# Refining a minibinder against Cu-Zn superoxide dismutase

The starting design is a helical minibinder of 90 residues that lays its second and third helices across a β-sheet of the target, Cu-Zn superoxide dismutase. Every structure and effect on binding described here is predicted by computer, with none measured in a laboratory.

Target sequence: MVNALVLLKGAVSGLIMFSQEYGIAGTNISGKISGLAPGKHGFHIHESGNITAGCTGAGSHYNPFNLTHGSPADTNRHVGDLGNILADSNGVALFNFTDPLVALAGRYSVVGRAVVIHADEDDLGKGGFTDSLTTGHAGGRVACGVISVVRPN

Starting design: DPAKKFFEKIADSSKKDLADVALKLIKLIQKAMKEGDTKKYDLAYNINEVVAKKLLVPGAEVDYEEVKKIADKYGKESFKEITDEALKGL

Modelled complex:
């Protein structure tokens, strides 16, 4: 079992958990995030964990296979394309899902990279904007955090 | 007082012990999800956020007022149940 955490600090804050069973494909991703505007927000893993100067330092979506932006359900997607999280009327997003591409070990591990929460809804590559196929037209970055492994006892 | 007990244990814990507490809380959160226990899920998540701050942020200290607010919101009995399990084996 490999476990990782992402701590989001600031006006948009919370905790995200990654869990992957050894030898089993798929990673469970769950979290509670507060301080969001109500509605959908783009939720992505970006290539770089160097966010010391802010969330722009996370770089682009983690895209080791050089594909275009899509939804988690698309075969043509970035590894980091995790779709949207939904904030309720109190600005709280609560989510739990499993992603088949995200890995916590091996060559394509997301450990040490960053999660970024976006200001706007991810159009899942279908919005027809110039940036739909790169970022999902999801707007600015309102929070980010490094994916850090938690060692088992 | 379970809030004070938890605060004192976490404040004095090594990085290794904090990681163990976080893992136990992850297991409690996963169990609460499987059982559909929304209150236990939310409580364990809030507690694990406190642990994660100390574990992951260099120089961070546990904020007793944050711990106390969690205990007050969810009730001392529920808080004690979760934190006693998370601290087991320390």
């Amino acid at each position: 079992m490999v476990n990782a955490l992402v701590l989001l600090k600031g006006a948009v804050s919370g905790l995200i958990m990654f869990s992957q069973e050894y030898g089993i494909a798929g990673t469970n991703i769950s979290g509670k995030i507060s301080g969001l505007a109500p509605g959908k927000h783009g939720f992505h893993i970006h290539e770089s964990g160097n966010i010391t100067a802010g969330c722009t330092g996370a770089g682009s979506h983690y895209n080791p296979f050089n594909l275009t932006h899509g939804s988690p359900a698309d075969t043509n997607r970035h590894v980091g394309d995790l779709g949207n999280i939904l904030a309720d009327s109190n600005g709280v997003a609560l989510f739990n899902f499993t992603d088949p591409l995200v890995a916590l070990a091996g060559r394509y591990s997301v450990v040490g990279r960053a999660v970024v929460i976006h200001a706007d809804e991810d159009d899942l590559g279908k919005g027809g904007f110039t940036d739909s196929l790169t970022t999902g037209h999801a707007g600015g970055r309102v929070a980010c955090g490094v994916i850090s492994v938690v060692r088992p006892n | 007082d379970p809030a004070k007990k938890f605060f004192e244990k976490i404040a004095d814990s090594s990085k290794k012990d904090l990681a163990d507490v976080a893992l136990k809380l992850i297991k409690l959160i996963q169990k609460a999800m499987k059982e559909g226990d929304t209150k236990k899920y939310d409580l364990a998540y809030n507690i694990n956020e406190v642990v994660a701050k100390k574990l992951l942020v260099p120089g961070a200290e546990v904020d007793y007022e944050e711990v106390k607010k969690i205990a007050d919101k969810y009730g001392k009995e529920s808080f004690k149940e979760i934190t006693d399990e998370a601290l087991k084996g320390l």

On binder helix 2, K16 and L23 meet the target's C-terminal tail, I26 and I29 rest on target M17, and Q30 hydrogen bonds to target S19. On helix 3, Y45, N48 and A52 surround target L15, while D42 and N46 make polar contacts with target K32. Each round makes substitutions in the best design so far, called the parent, and compares the variant with it.

## Round 1: I26Y

I26Y is predicted to destabilize the complex. In the parent, I26 lies against target N3 and M17, but with tyrosine there the binder has no reliable placement. The long, rigid side chain may not fit between helix and sheet.

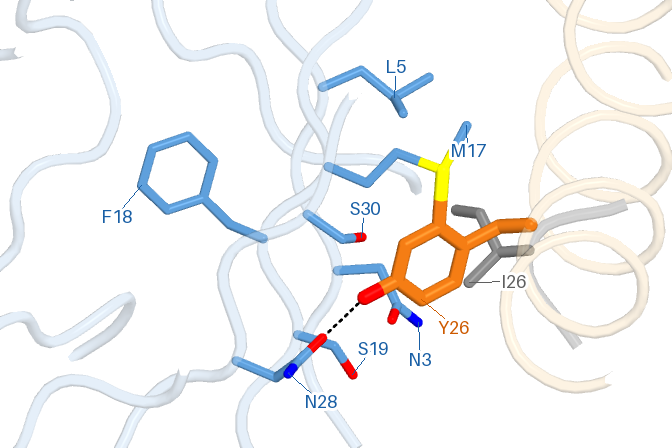
I26Y near target N3, M17 and S19, with the old side chain in gray, the new one in orange and target residues in blue. The close-ups each come from a single predicted structure, whose polar contacts are dashed; the text follows the consensus of the predictions, so the two can differ.

## Round 2: A52V

As a result of A52V, predicted affinity decreases. Binder A52, on helix 3, sits against target L15, and the variant's position is uncertain. Valine adds branching next to the backbone, which could crowd that contact or suit the helix less well.

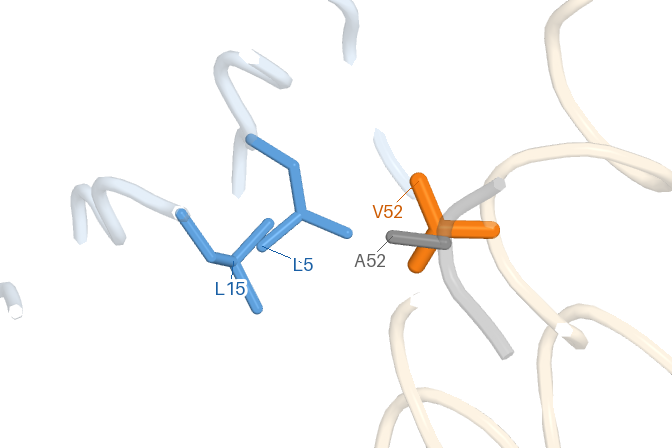
A52V beside target L5 and L15.

## Round 3: A19Y

The A19Y variant, modelled with the target, is seemingly a weaker binder. A19, on binder helix 2, only grazes target V150 and R151. A ring could in principle reach further, but no dependable binding mode emerges, so the contacts cannot explain the loss.

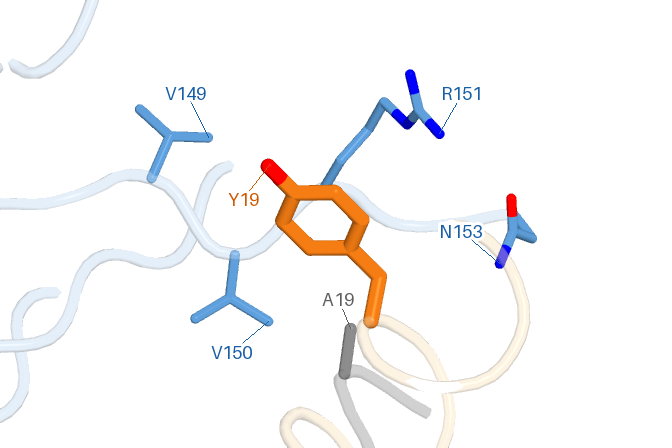
A19Y beside target V150, R151 and N153.

## Round 4: A52W

A52W destabilizes the modelled complex. The binder's small contact with target L15 gives way to an unresolved arrangement. As with valine, a shortage of room is a plausible cause, and tryptophan needs much more of it.

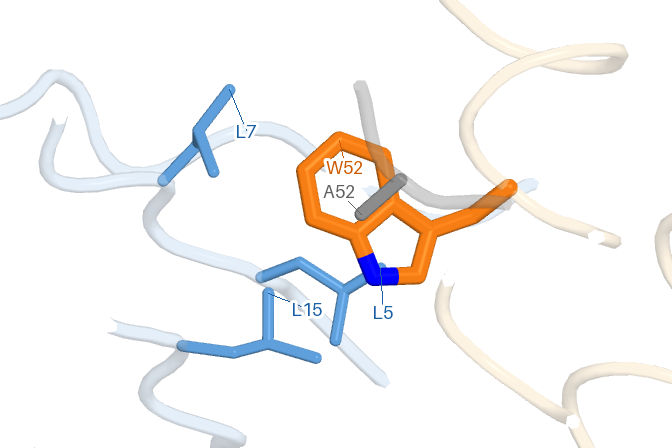
A52W with target L5, L7 and L15.

## Round 5: I26Y and V57Q

With I26Y and V57Q together, computed affinity falls. In the parent, I26 touches target N3 and M17, and the loop residue V57 touches target K9. The variant cannot be placed with confidence. Since I26Y is unfavorable alone, the pair shows only that V57Q does not rescue it.

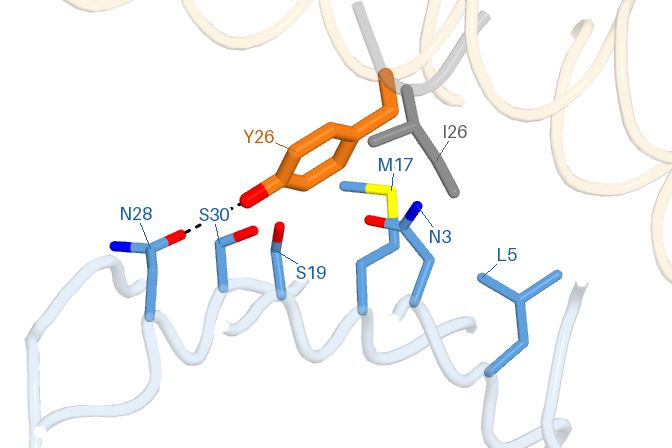
I26Y among target N3, L5, M17 and S19.

## Round 6: A22M

Modelling suggests that the A22M variant binds more weakly. A22, on binder helix 2, just reaches target V150. Methionine might be expected to suit that nonpolar neighbor, yet the binder's placement becomes doubtful. A light contact need not mean there is space to fill.

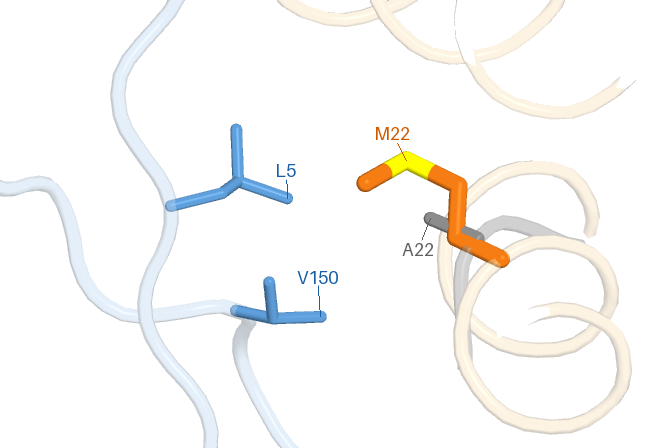
A22M near target L5 and V150.

## Round 7: L23F

L23F makes the predicted complex less stable. Binder L23 nestles among target N3, V150 and P152, whereas the variant has no well-defined pose. A flat ring may match this corner less well than a branched leucine, although both are hydrophobic.

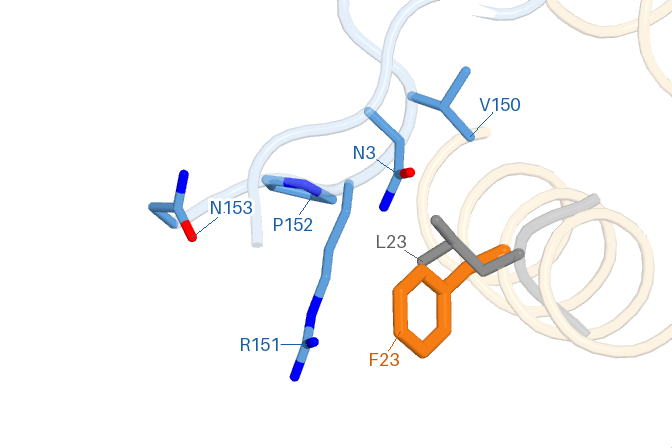
L23F with target N3, V150 and P152.

## Round 8: A52M

Following A52M, expected affinity drops, and the binder's position over target L15 is again uncertain. Branched, aromatic and flexible replacements all fare worse than binder A52, which points to size as their shared problem.

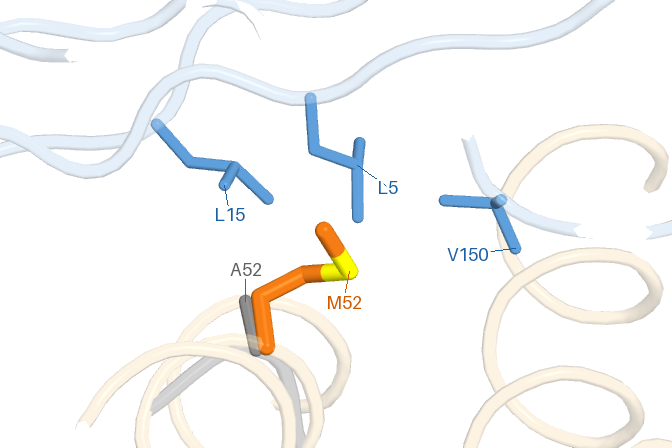
A52M, with the variant laid onto the parent's pose, near target L5, L15 and V150.

## Round 9: A22E

The A22E variant appears weaker in the prediction. Where binder A22 brushes target V150, glutamate yields no trustworthy contacts. It is larger than alanine, as methionine is, and its charge may also be costly beside nonpolar residues. The starting design is still the parent.

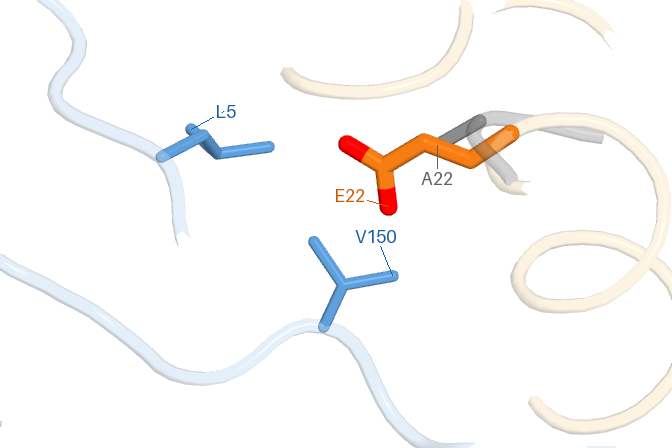
A22E near target L5 and V150.

## Round 10: Y45F

Y45F is predicted to stabilize the complex greatly. In the parent, Y45 covers target L15, M17, G31 and K32, and hydrogen bonds to the target's S30 side chain and the backbone of S30 and G31. Phenylalanine gives up those bonds but keeps the packing and extends it to target S30. Binder Y41 also gains a hydrogen bond to the backbone of target F95.

A buried hydroxyl must shed its water and meet its partners at suitable angles. Here those demands may outweigh the bonds, so that a plain ring settles more comfortably. The Y45F variant becomes the parent.

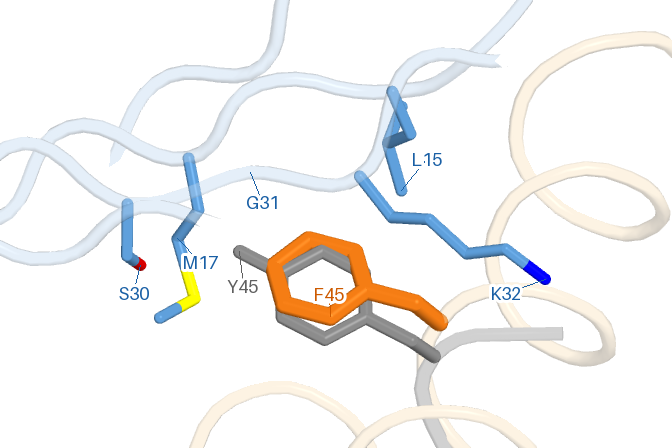
Y45F against target L15, M17, S30, G31 and K32.

## Round 11: D20K and E49L

As a result of D20K and E49L, modelled affinity decreases. On binder helix 2, position 20 trades a faint contact with target N153 for one with target P152. On helix 3, E49 rests on target G14, while leucine only skims target L7, G14 and L15. That looser fit may matter, but the two effects cannot be separated.

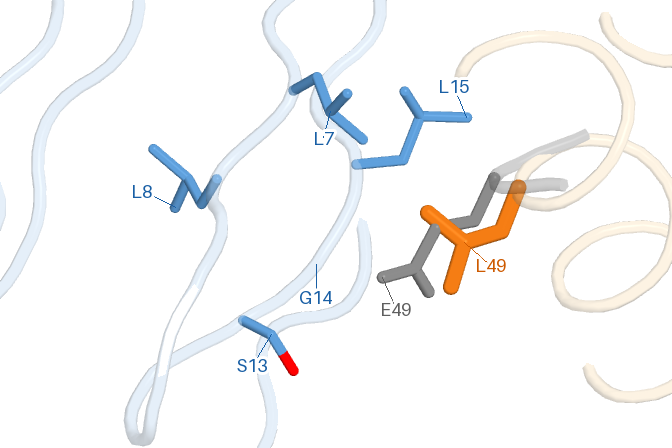
E49L near target L7, G14 and L15.

## Round 12: D20R

The D20R variant, modelled with the target, is seemingly a stronger binder. Its light contact shifts from target N153 to P152, and binder L23 gains packing against target R151. Arginine itself touches little, so the benefit may come indirectly, through a better seating of the target's tail. D20R joins Y45F in the parent.

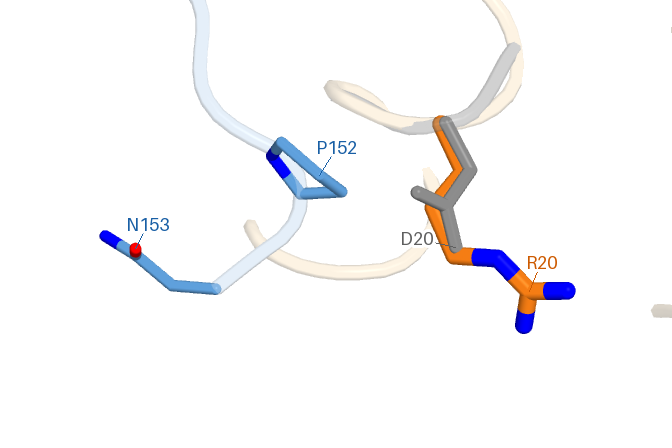
D20R beside target P152 and N153.

## Round 13: Y41H and E49L

Y41H with E49L destabilizes the computed complex. Binder Y41, on helix 3, leans on target L94 and bonds to the backbone of target F95, whereas histidine keeps only a glancing touch on L94. Binder L49 again sits loosely over target G14.

Elsewhere, binder A52 gains packing on target L15, but binder I26, D42 and F45 lose theirs on target N3, K32 and M17, respectively. E49L appears in both this pair and that of round 11, which makes it suspect without proving it responsible.

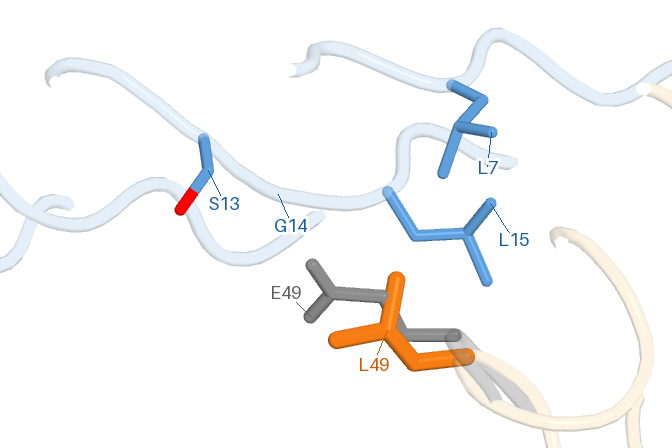
E49L with target L7, S13, G14 and L15.

## Round 14: D42A and N46D

With D42A and N46D, predicted affinity increases sharply. In the parent, target K32 forms a salt bridge with binder D42 and a hydrogen bond with binder N46. Now the salt bridge comes from D46, one turn along helix 3, and both A42 and D46 lie against the lysine.

Net charge is unchanged, so the gain plausibly reflects a better-placed acid, though neither substitution is tested alone. Both are carried forward.

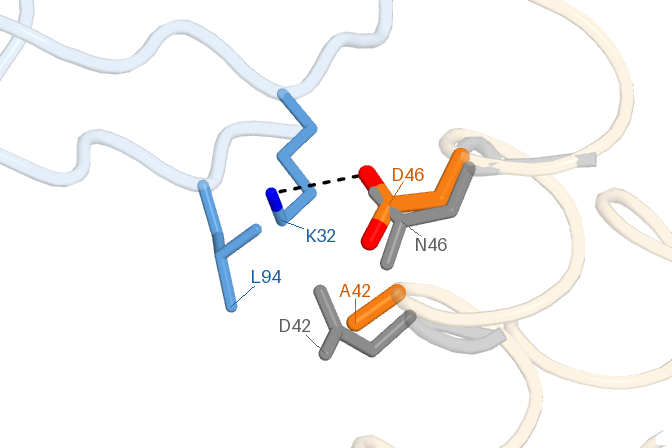
D42A and N46D with target K32 and L94.

## Round 15: A22F and E49H

The variant carrying A22F and E49H is modelled as a far weaker binder. Binder A22 hardly reaches target L5 and V150, while phenylalanine presses on both and on target L15 and M17. Binder H49 keeps the contact with target G14 and adds target L15, and binder L56 now meets target L5.

However, binder L23 loses its packing on target V150 and R151, and binder I26 comes away from target L5. The phenylalanine may wedge helix 2 out of position, although histidine could share the blame. The parent is kept.

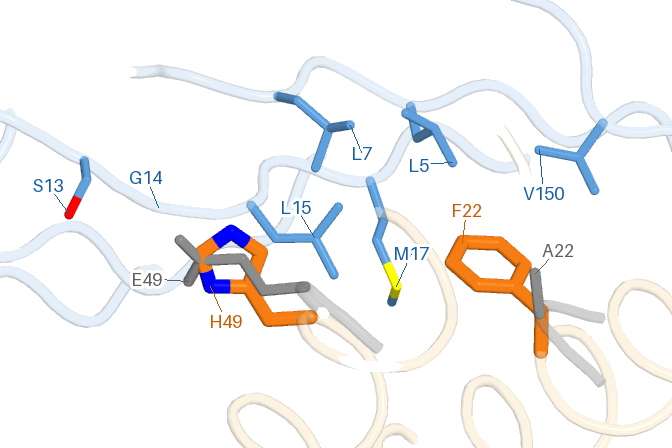
A22F and E49H among target L5, G14, L15, M17 and V150.

## Round 16: Q30L

Q30L is expected to destabilize the complex. Binder position 30 exchanges its hydrogen bond to target S19 for packing on target M17. Since helix 2 already covers that methionine, the extra contact probably does not repay the lost bond. The parent stands.

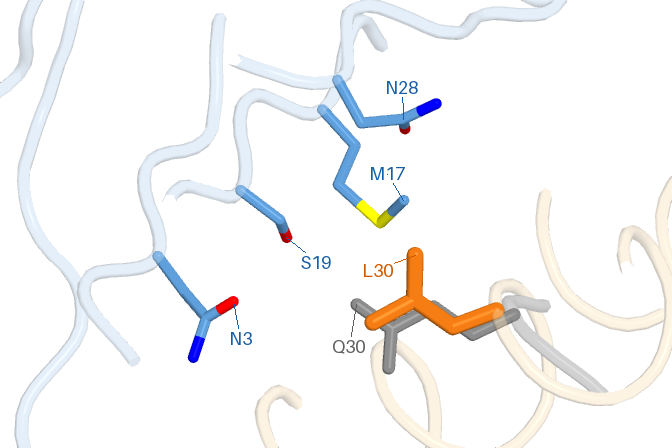
Q30L near target M17, S19 and N28.

## The resulting design

The best design overall carries D20R, D42A, Y45F and N46D. It is predicted to bind far better than the start, with a confidently modelled interface.

Final design: DPAKKFFEKIADSSKKDLARVALKLIKLIQKAMKEGDTKKYALAFDINEVVAKKLLVPGAEVDYEEVKKIADKYGKESFKEITDEALKGL

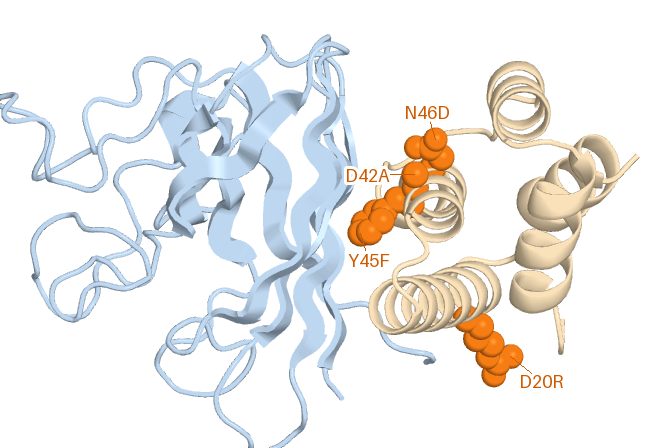
The final complex, with the target in pale blue, the binder in pale orange and side chains that differ from the start as orange spheres.

## What this target wants from a binder

The predictions favor a hydrophobic center over target L15 and M17, supplied by binder F45, I26 and I29, with phenylalanine much preferred to tyrosine at 45. Toward the target's tail, they favor leucine at binder position 23 and arginine over aspartate at 20.

Around that center, they favor well-placed polar partners: binder Q30 for target S19, binder Y41 for the backbone of target G31 and F95, and an acid at binder position 46, paired with alanine at 42, for target K32. Binder K73 also lies near that lysine, a possible repulsion that remains untested.

The predictions argue against enlarging binder A19, A22 or A52, against the aromatic replacements tried at 23 and 26, and against trading Q30's hydrogen bond for nonpolar contact. Keeping binder E49 looks prudent, although it is only ever replaced alongside another residue. On this sheet, the modelled gains come from trimming side chains and rearranging charge, while added hydrophobic bulk is best avoided.